# Fitting a helical minibinder to NblA

A surface that mixes exposed hydrocarbon with amides and charged groups poses a double problem: a binder must cover the nonpolar patches while leaving each polar group a partner or access to water. The target here, a cyanobacterial protein of the phycobilisome degradation NblA family, presents such a surface to a 94-residue minibinder.

Target: MGVIHELVEKTLDTGYLTLETEKQLRKLLQTTKYSQEDFEAFIQLQNAAVDGLVKQESRELLQTM

Starting binder: MTVEEFAESFDEYYDEIVRILRKLLKEGKITPKEAAELGAKLVREKHELTKKDHEKLGEPPSSYLIGAYFSMVTSVIAVLPSKESRELFKKLLQ

The predicted pose of the binder on its target:
């Protein structure tokens, strides 16, 4: 079980994508040879954000700035 | 180009796209639909430019290019205020 998959599962469980987790996922996707399972997990998270099932800290920070 | 340099170039571009879209939305100069359309255009343009560089130079590995593209997509989703605009954005990238 990869680090990307673990971060995604935790985020889906909480329903909240922190800035720290978003940066970690971005770095991992850009700099590591992730598995297909890790990539599919990330896509699941992205779809959850589209549907509104996961809230993004970055969006909330935008509204205060 | 090193992997780290590649990642940094994408991070800078993400920040610029997000800043532009956020500013235009906040000022009321574009609608959520227009933000989705502009975001999709900008994301696709960056991806195509990077893909052409990859084809010429053999760098970065294709998996990193795909990963960077989808993380850029996620950053734009955070800017889009409505479910409809987020869905439109994703549809336009297909």
């Amino acid at each position: 079980m990869g680090v990307i998959h673990e971060l995604v599962e935790k985020t889906l469980d909480t329903g909240y994508l922190t800035l720290e987790t978003e940066k970690q996922l971005r770095k991992l996707l850009q700099t590591t040879k992730y598995s297909q399972e890790d990539f599919e997990a990330f896509i699941q998270l992205q779809n959850a954000a589209v549907d509104g099932l996961v809230k993004q800290e970055s969006r909330e920070l935008l509204q205060t700035m | 180009m090193t992997v780290e340099e590649f990642a940094e170039s994408f991070d800078e571009y993400y920040d610029e796209i997000v800043r532009i879209l956020r500013k235009l939305l906040k000022e009321g100069k574009i609608t959520p639909k227009e933000a989705a359309e502009l975001g999709a255009k900008l994301v696709r343009e960056k991806h195509e430019l990077t893909k052409k560089d990859h084809e010429k130079l053999g760098e970065p590995p294709s998996s990193y290019l795909i990963g960077a593209y989808f993380s850029m997509v996620t950053s734009v989703i955070a800017v889009l205020p409505s479910k409809e605009s987020r869905e439109l954005f994703k549809k336009l990238l297909q």

All structures and binding effects below are computed estimates that await experimental confirmation. Each mutant carries one substitution in the working design, the best binder up to that point.

## The surface around target Arg26 and Gln30

Tyr14Arg replaces a helix 1 tyrosine that rests against target Arg26 and hydrogen-bonds to target Gln30. Predicted binding strength is far higher than for the starting binder, and the mutant becomes the working design. The arginine still touches target Arg26 despite their like charges, while the backbone at binder Thr74 and Ala78 gains hydrogen bonds to target Gln56. Removing the ring may let the binder settle more favorably.

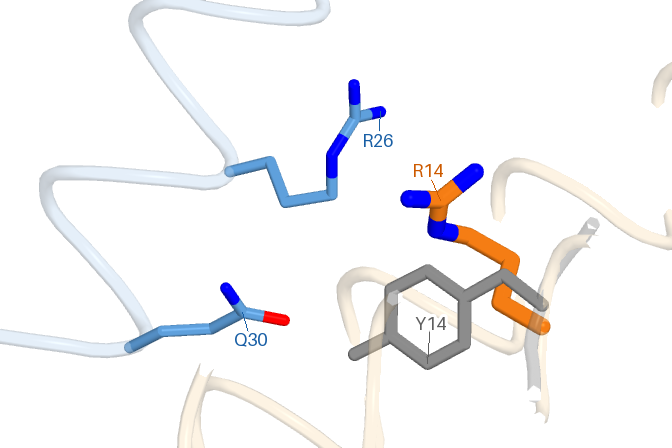
Tyr14Arg beside target Arg26 and Gln30, with the old side chain gray, the new one orange and target residues blue. In every panel, a dashed line is a polar contact in that particular model; the discussion ignores those that don't recur across predictions.

Ala7Lys lengthens a helix 1 side chain that touches target Gln30. Modelled binding comes out weaker, so alanine stays. The lysine finds no steady partner, and the salt bridge from binder Asp11 to target Arg26 disappears, along with contacts to target Thr31 and Thr32. The long chain probably unsettles its neighbors.

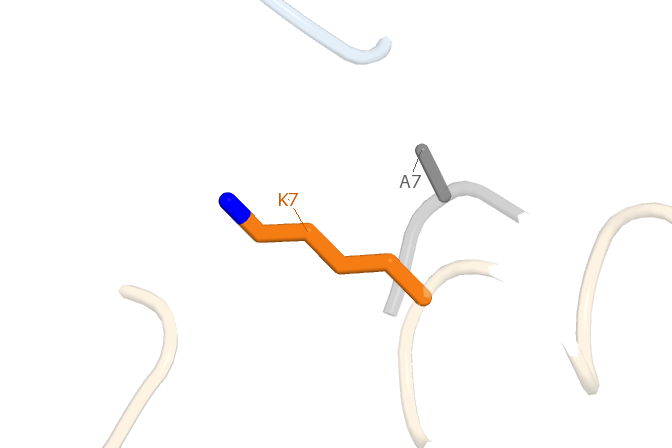
Ala7Lys, with the old binder laid onto the new pose.

Ala68Leu enlarges a helix 3 residue that also meets target Gln30. The prediction is a large step backward. Leucine only grazes that glutamine, and binder Ala7 and Asp11 lose hold of it. Although contacts form elsewhere, the space here seems too tight for leucine.

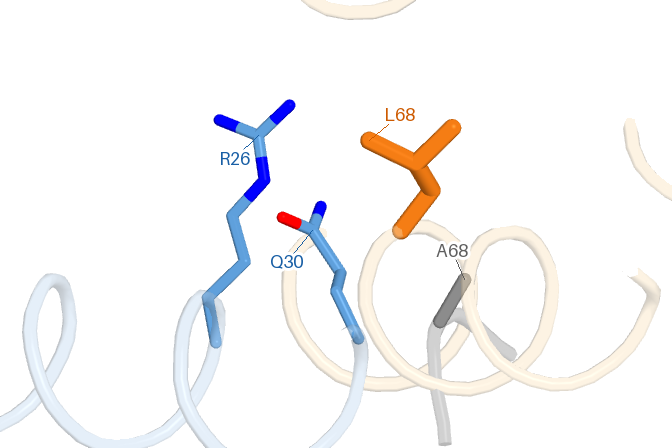
Ala68Leu with target Arg26 and Gln30.

## The target loop at Tyr34

Ser63Thr adds a methyl group to a helix 3 residue whose backbone hydrogen-bonds to target Tyr34. Predicted recognition is about equal to that of the working design, which keeps serine. Threonine preserves the bond and adds contact with the tyrosine, apparently to little effect.

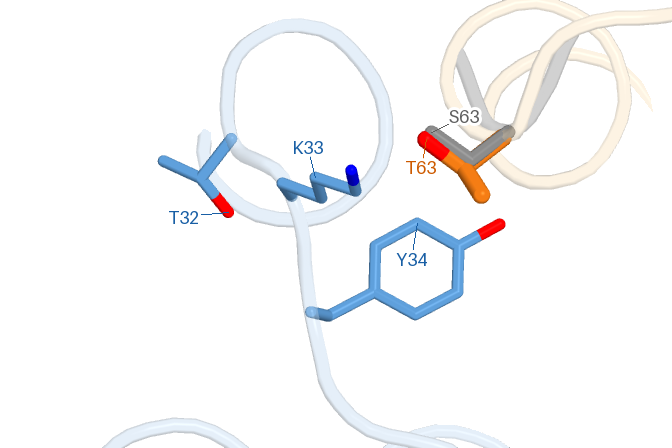
Ser63Thr with target Thr32, Lys33 and Tyr34.

Gly67Ser introduces a side chain one turn along, where the backbone also bonds to target Tyr34. Computed binding is far worse, and no reliable arrangement of the complex emerges. A plausible inference is that the close approach here depends on glycine's lack of a side chain.

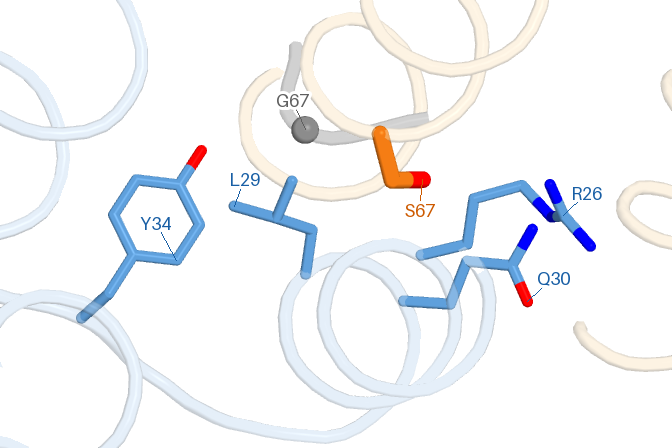
Gly67Ser with target Arg26, Leu29, Gln30 and Tyr34.

## From target Ala49 to the C-terminus

Arg86His changes a helix 4 arginine that hydrogen-bonds to the backbone of target Ala49 and Val50 and lies against target Val50 and Arg59. The substitution is predicted to impair binding severely, and the binder's placement becomes uncertain. Histidine probably lacks the reach and multiple donors needed for those carbonyls, bonds that seem to outweigh any repulsion between the arginines.

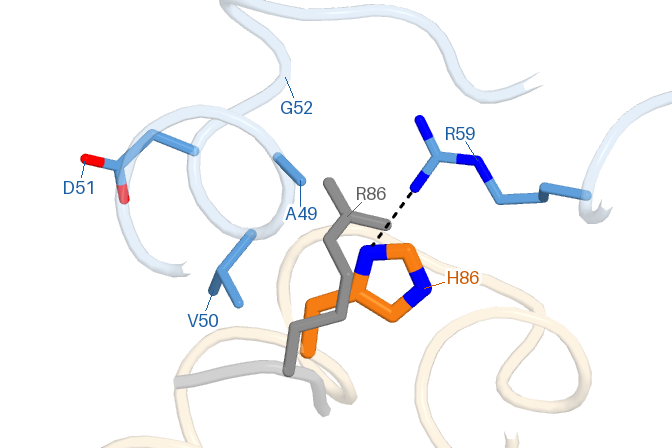
Arg86His with target Ala49, Val50, Asp51 and Arg59.

Arg22His alters a helix 1 residue in contact with target Leu62. Predicted binding strength is higher, and the substitution joins the working design. Histidine keeps that contact, bonds to the leucine's backbone and touches target Met65, while binder Val79 also meets the leucine. The compact ring seems to suit the end of the target chain.

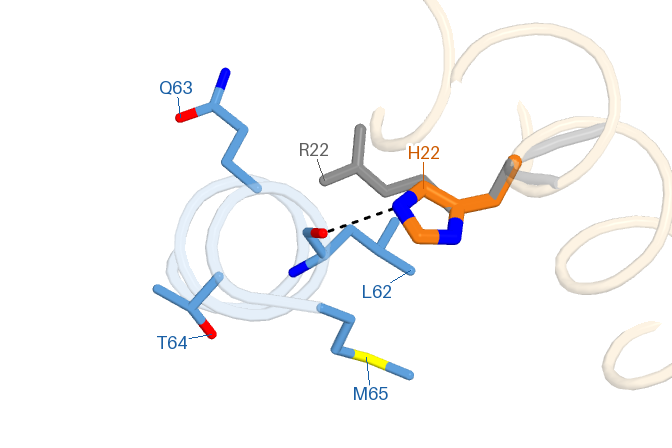
Arg22His with target Leu62, Gln63, Thr64 and Met65.

## The far end of binder helix 3

Ala78Val adds branching to a residue that touches target Arg59 and bonds to it through the backbone. Modelled binding comes out weaker. Valine also reaches target Gln56 and Ser58, but binder Thr74 loses its bond to target Gln56, and binder Val73 and Val79 lose contacts. The extra bulk may shift the helix.

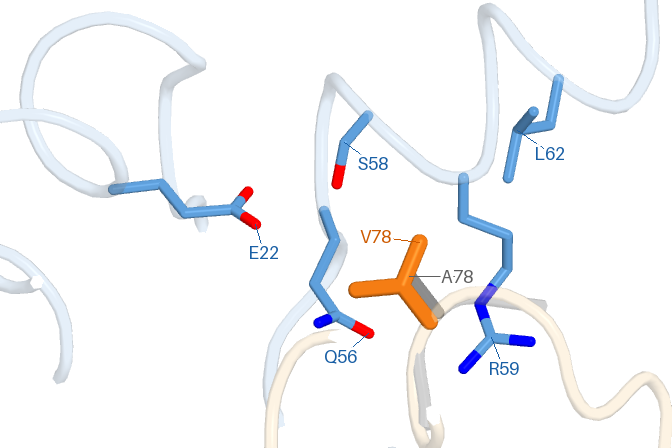
Ala78Val with target Gln56, Ser58, Arg59 and Leu62.

Thr74Tyr replaces a residue that hydrogen-bonds to target Gln46 through its side chain and to target Gln56 through its backbone. In the model, this is a major setback. The ring meets target Leu17, Phe42, Leu45 and Gln46, but that glutamine loses its bonds to binder positions 70, 74 and 90. New nonpolar contact apparently cannot repay the broken polar network.

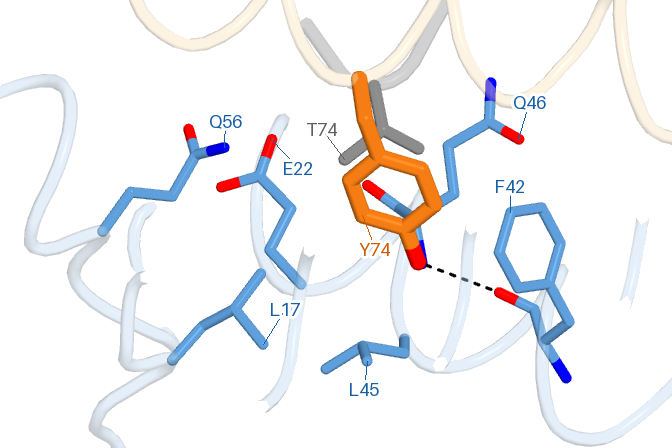
Thr74Tyr with target Leu17, Phe42, Leu45 and Gln46.

Val79Phe places a ring where valine meets target Leu62. Predicted recognition is far poorer. Phenylalanine still touches the leucine, but binder Val18 loses contact with it and binder His22 loses its hydrogen bond, which suggests crowding.

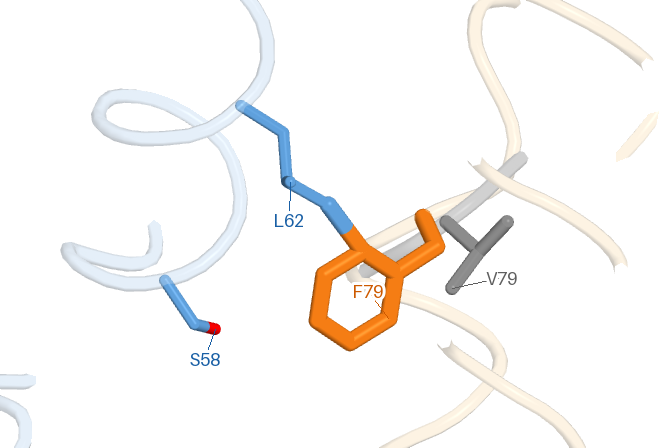
Val79Phe with target Ser58 and Leu62.

## Around target Arg26, Val50 and Asp51

Arg14Val shortens and neutralizes the side chain lying against target Arg26. Computed binding is essentially unaffected, so arginine stays. Valine keeps the contact, and binder Phe10 meets target Arg26 and Gln30 as binder Ala7 and Asp11 release the glutamine. Since two such different residues serve alike, the earlier gain probably owes more to losing tyrosine than to adding charge.

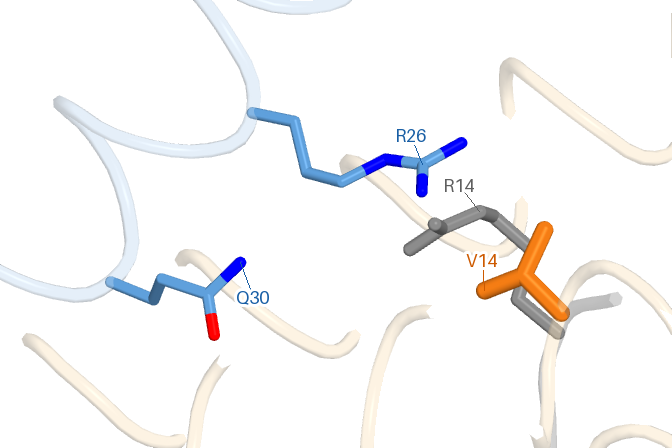
Arg14Val with target Arg26 and Gln30.

Ile77His changes a helix 3 residue nestled among target Gln46, Ala49 and Val50, its backbone bonded to target Arg59. The substitution is expected to impair binding greatly, and the model gives no dependable placement. A flat, polar ring is likely a poor match for this largely aliphatic patch.

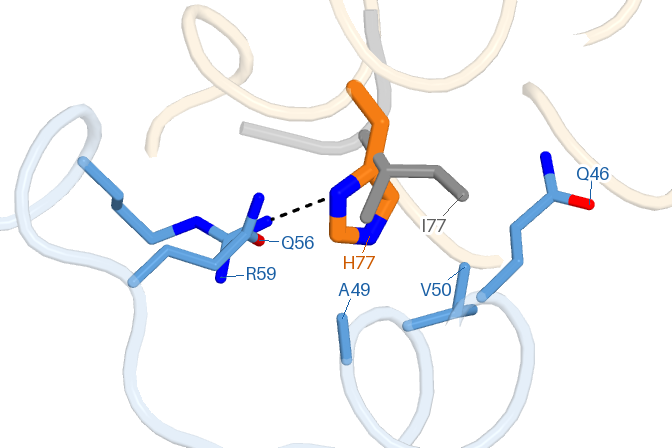
Ile77His with target Gln46, Ala49, Val50 and Arg59.

Lys83Glu reverses a helix 4 charge next to target Asp51. Predicted binding strength is about level with that of the working design, which retains lysine. Glutamate still touches the aspartate, and binder Ser71 gains a bond to target Gln30. Water may screen the like charges.

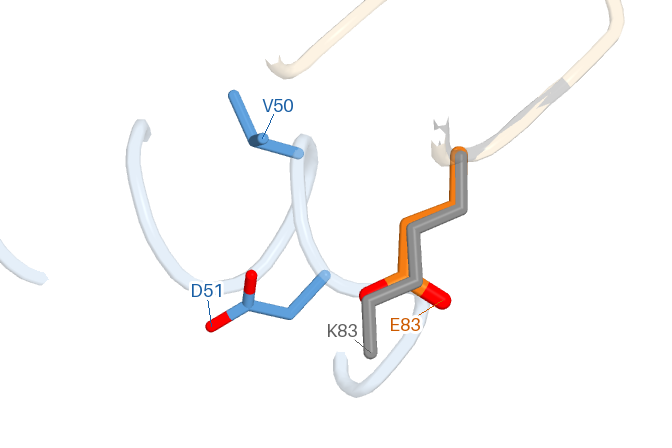
Lys83Glu with target Val50 and Asp51.

## Beside target Arg59 and Leu62

Val79Arg puts a long, charged chain at valine's contact with target Leu62. Modelled binding comes out weaker. Arginine bonds to the backbone of target Ser58 and touches target Arg59 and Leu62, but binder Ala78 no longer rests against target Arg59. As with phenylalanine, a larger residue seems to disturb its neighbors.

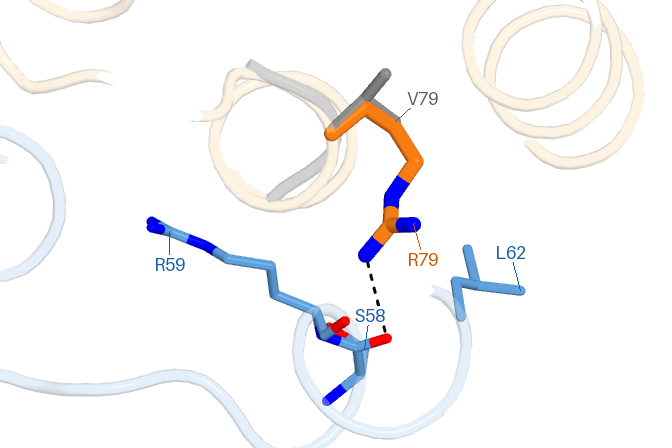
Val79Arg with target Ser58, Arg59 and Leu62.

Ala78Lys extends the alanine that lies against target Arg59. The prediction is a large step backward. Lysine adds contacts with target Ser58 and Leu62, and its backbone bonds to target Gln56, yet binder helix 1 loses contacts with target Thr31, Leu62 and Met65. Together with valine, this suggests little spare room at position 78.

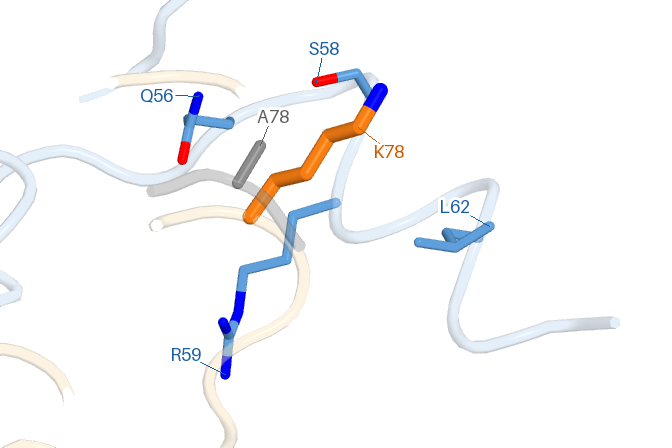
Ala78Lys with target Gln56, Ser58, Arg59 and Leu62.

## The margins of the interface

Phe10Ala removes a helix 1 ring that only brushes target Gln30. Predicted recognition is greatly improved, and the substitution enters the working design. Alanine has equally little contact, but binder Pro61 now meets target Lys33 and binder Ser63 bonds to the backbone of target Thr32, while binder Ala68 leaves target Gln30. The benefit is probably indirect, through better seating against the target loop.

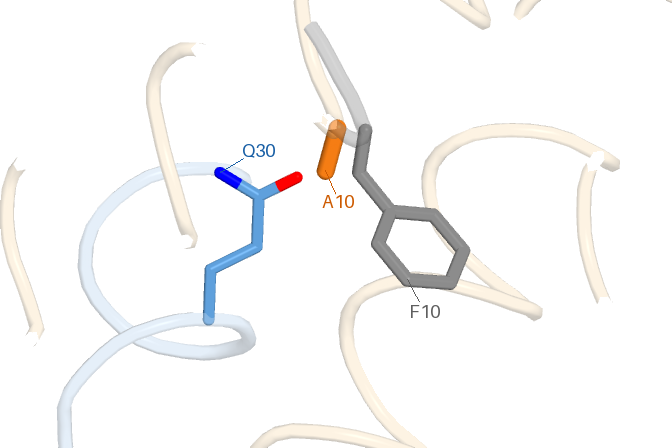
Phe10Ala with target Gln30.

Leu80Gln puts an amide at a binder loop position that scarcely reaches target Arg59. Computed binding is far worse. Direct contact remains marginal and does not explain this, but binder Val18, Ser63 and Tyr64 each lose an interaction with the target. Leucine may support the binder's own fold.

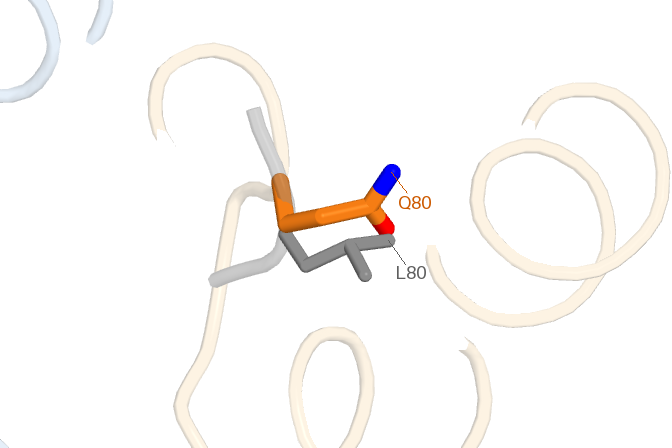
Close-up of Leu80Gln in the binder.

## The complete interface

The best design combines Tyr14Arg, Arg22His and Phe10Ala. Its interface is modelled with confidence, and its predicted binding is far better than that of the starting binder.

Final binder: MTVEEFAESADEYRDEIVRILHKLLKEGKITPKEAAELGAKLVREKHELTKKDHEKLGEPPSSYLIGAYFSMVTSVIAVLPSKESRELFKKLLQ

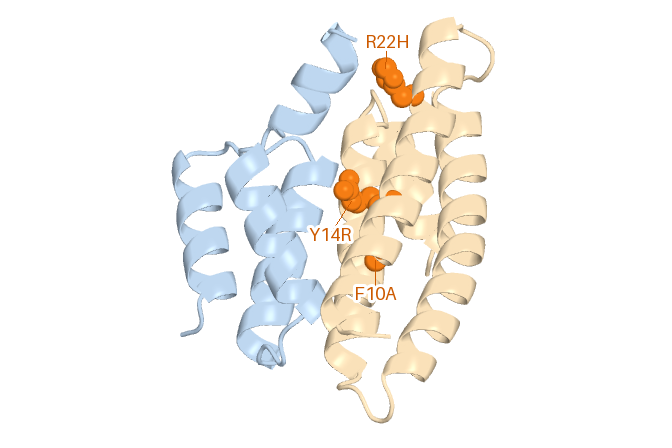
The final complex, with the target pale blue, the binder pale orange and the substituted side chains as orange spheres.

The predictions favor an interface carried by binder helix 3, with Phe70 covering target Phe39, Phe42 and Ile43, aliphatic Ile77 against target Ala49 and Val50, and a small hydrogen-bonding residue, Thr74, at target Gln46. On either side, they favor binder Arg86 and His22 as partners for the target backbone.

They also favor modest size in the binder: glycine at 67, alanine at 7, 10, 68 and 78, and valine at 79. Position 14 does better with arginine or valine than with tyrosine, and position 80 with leucine than with glutamine, while 63 and 83 tolerate the substitutions tried. The main thing to avoid is added bulk at the close contacts of helix 3, where a side chain can gain partners of its own while costing its neighbors theirs.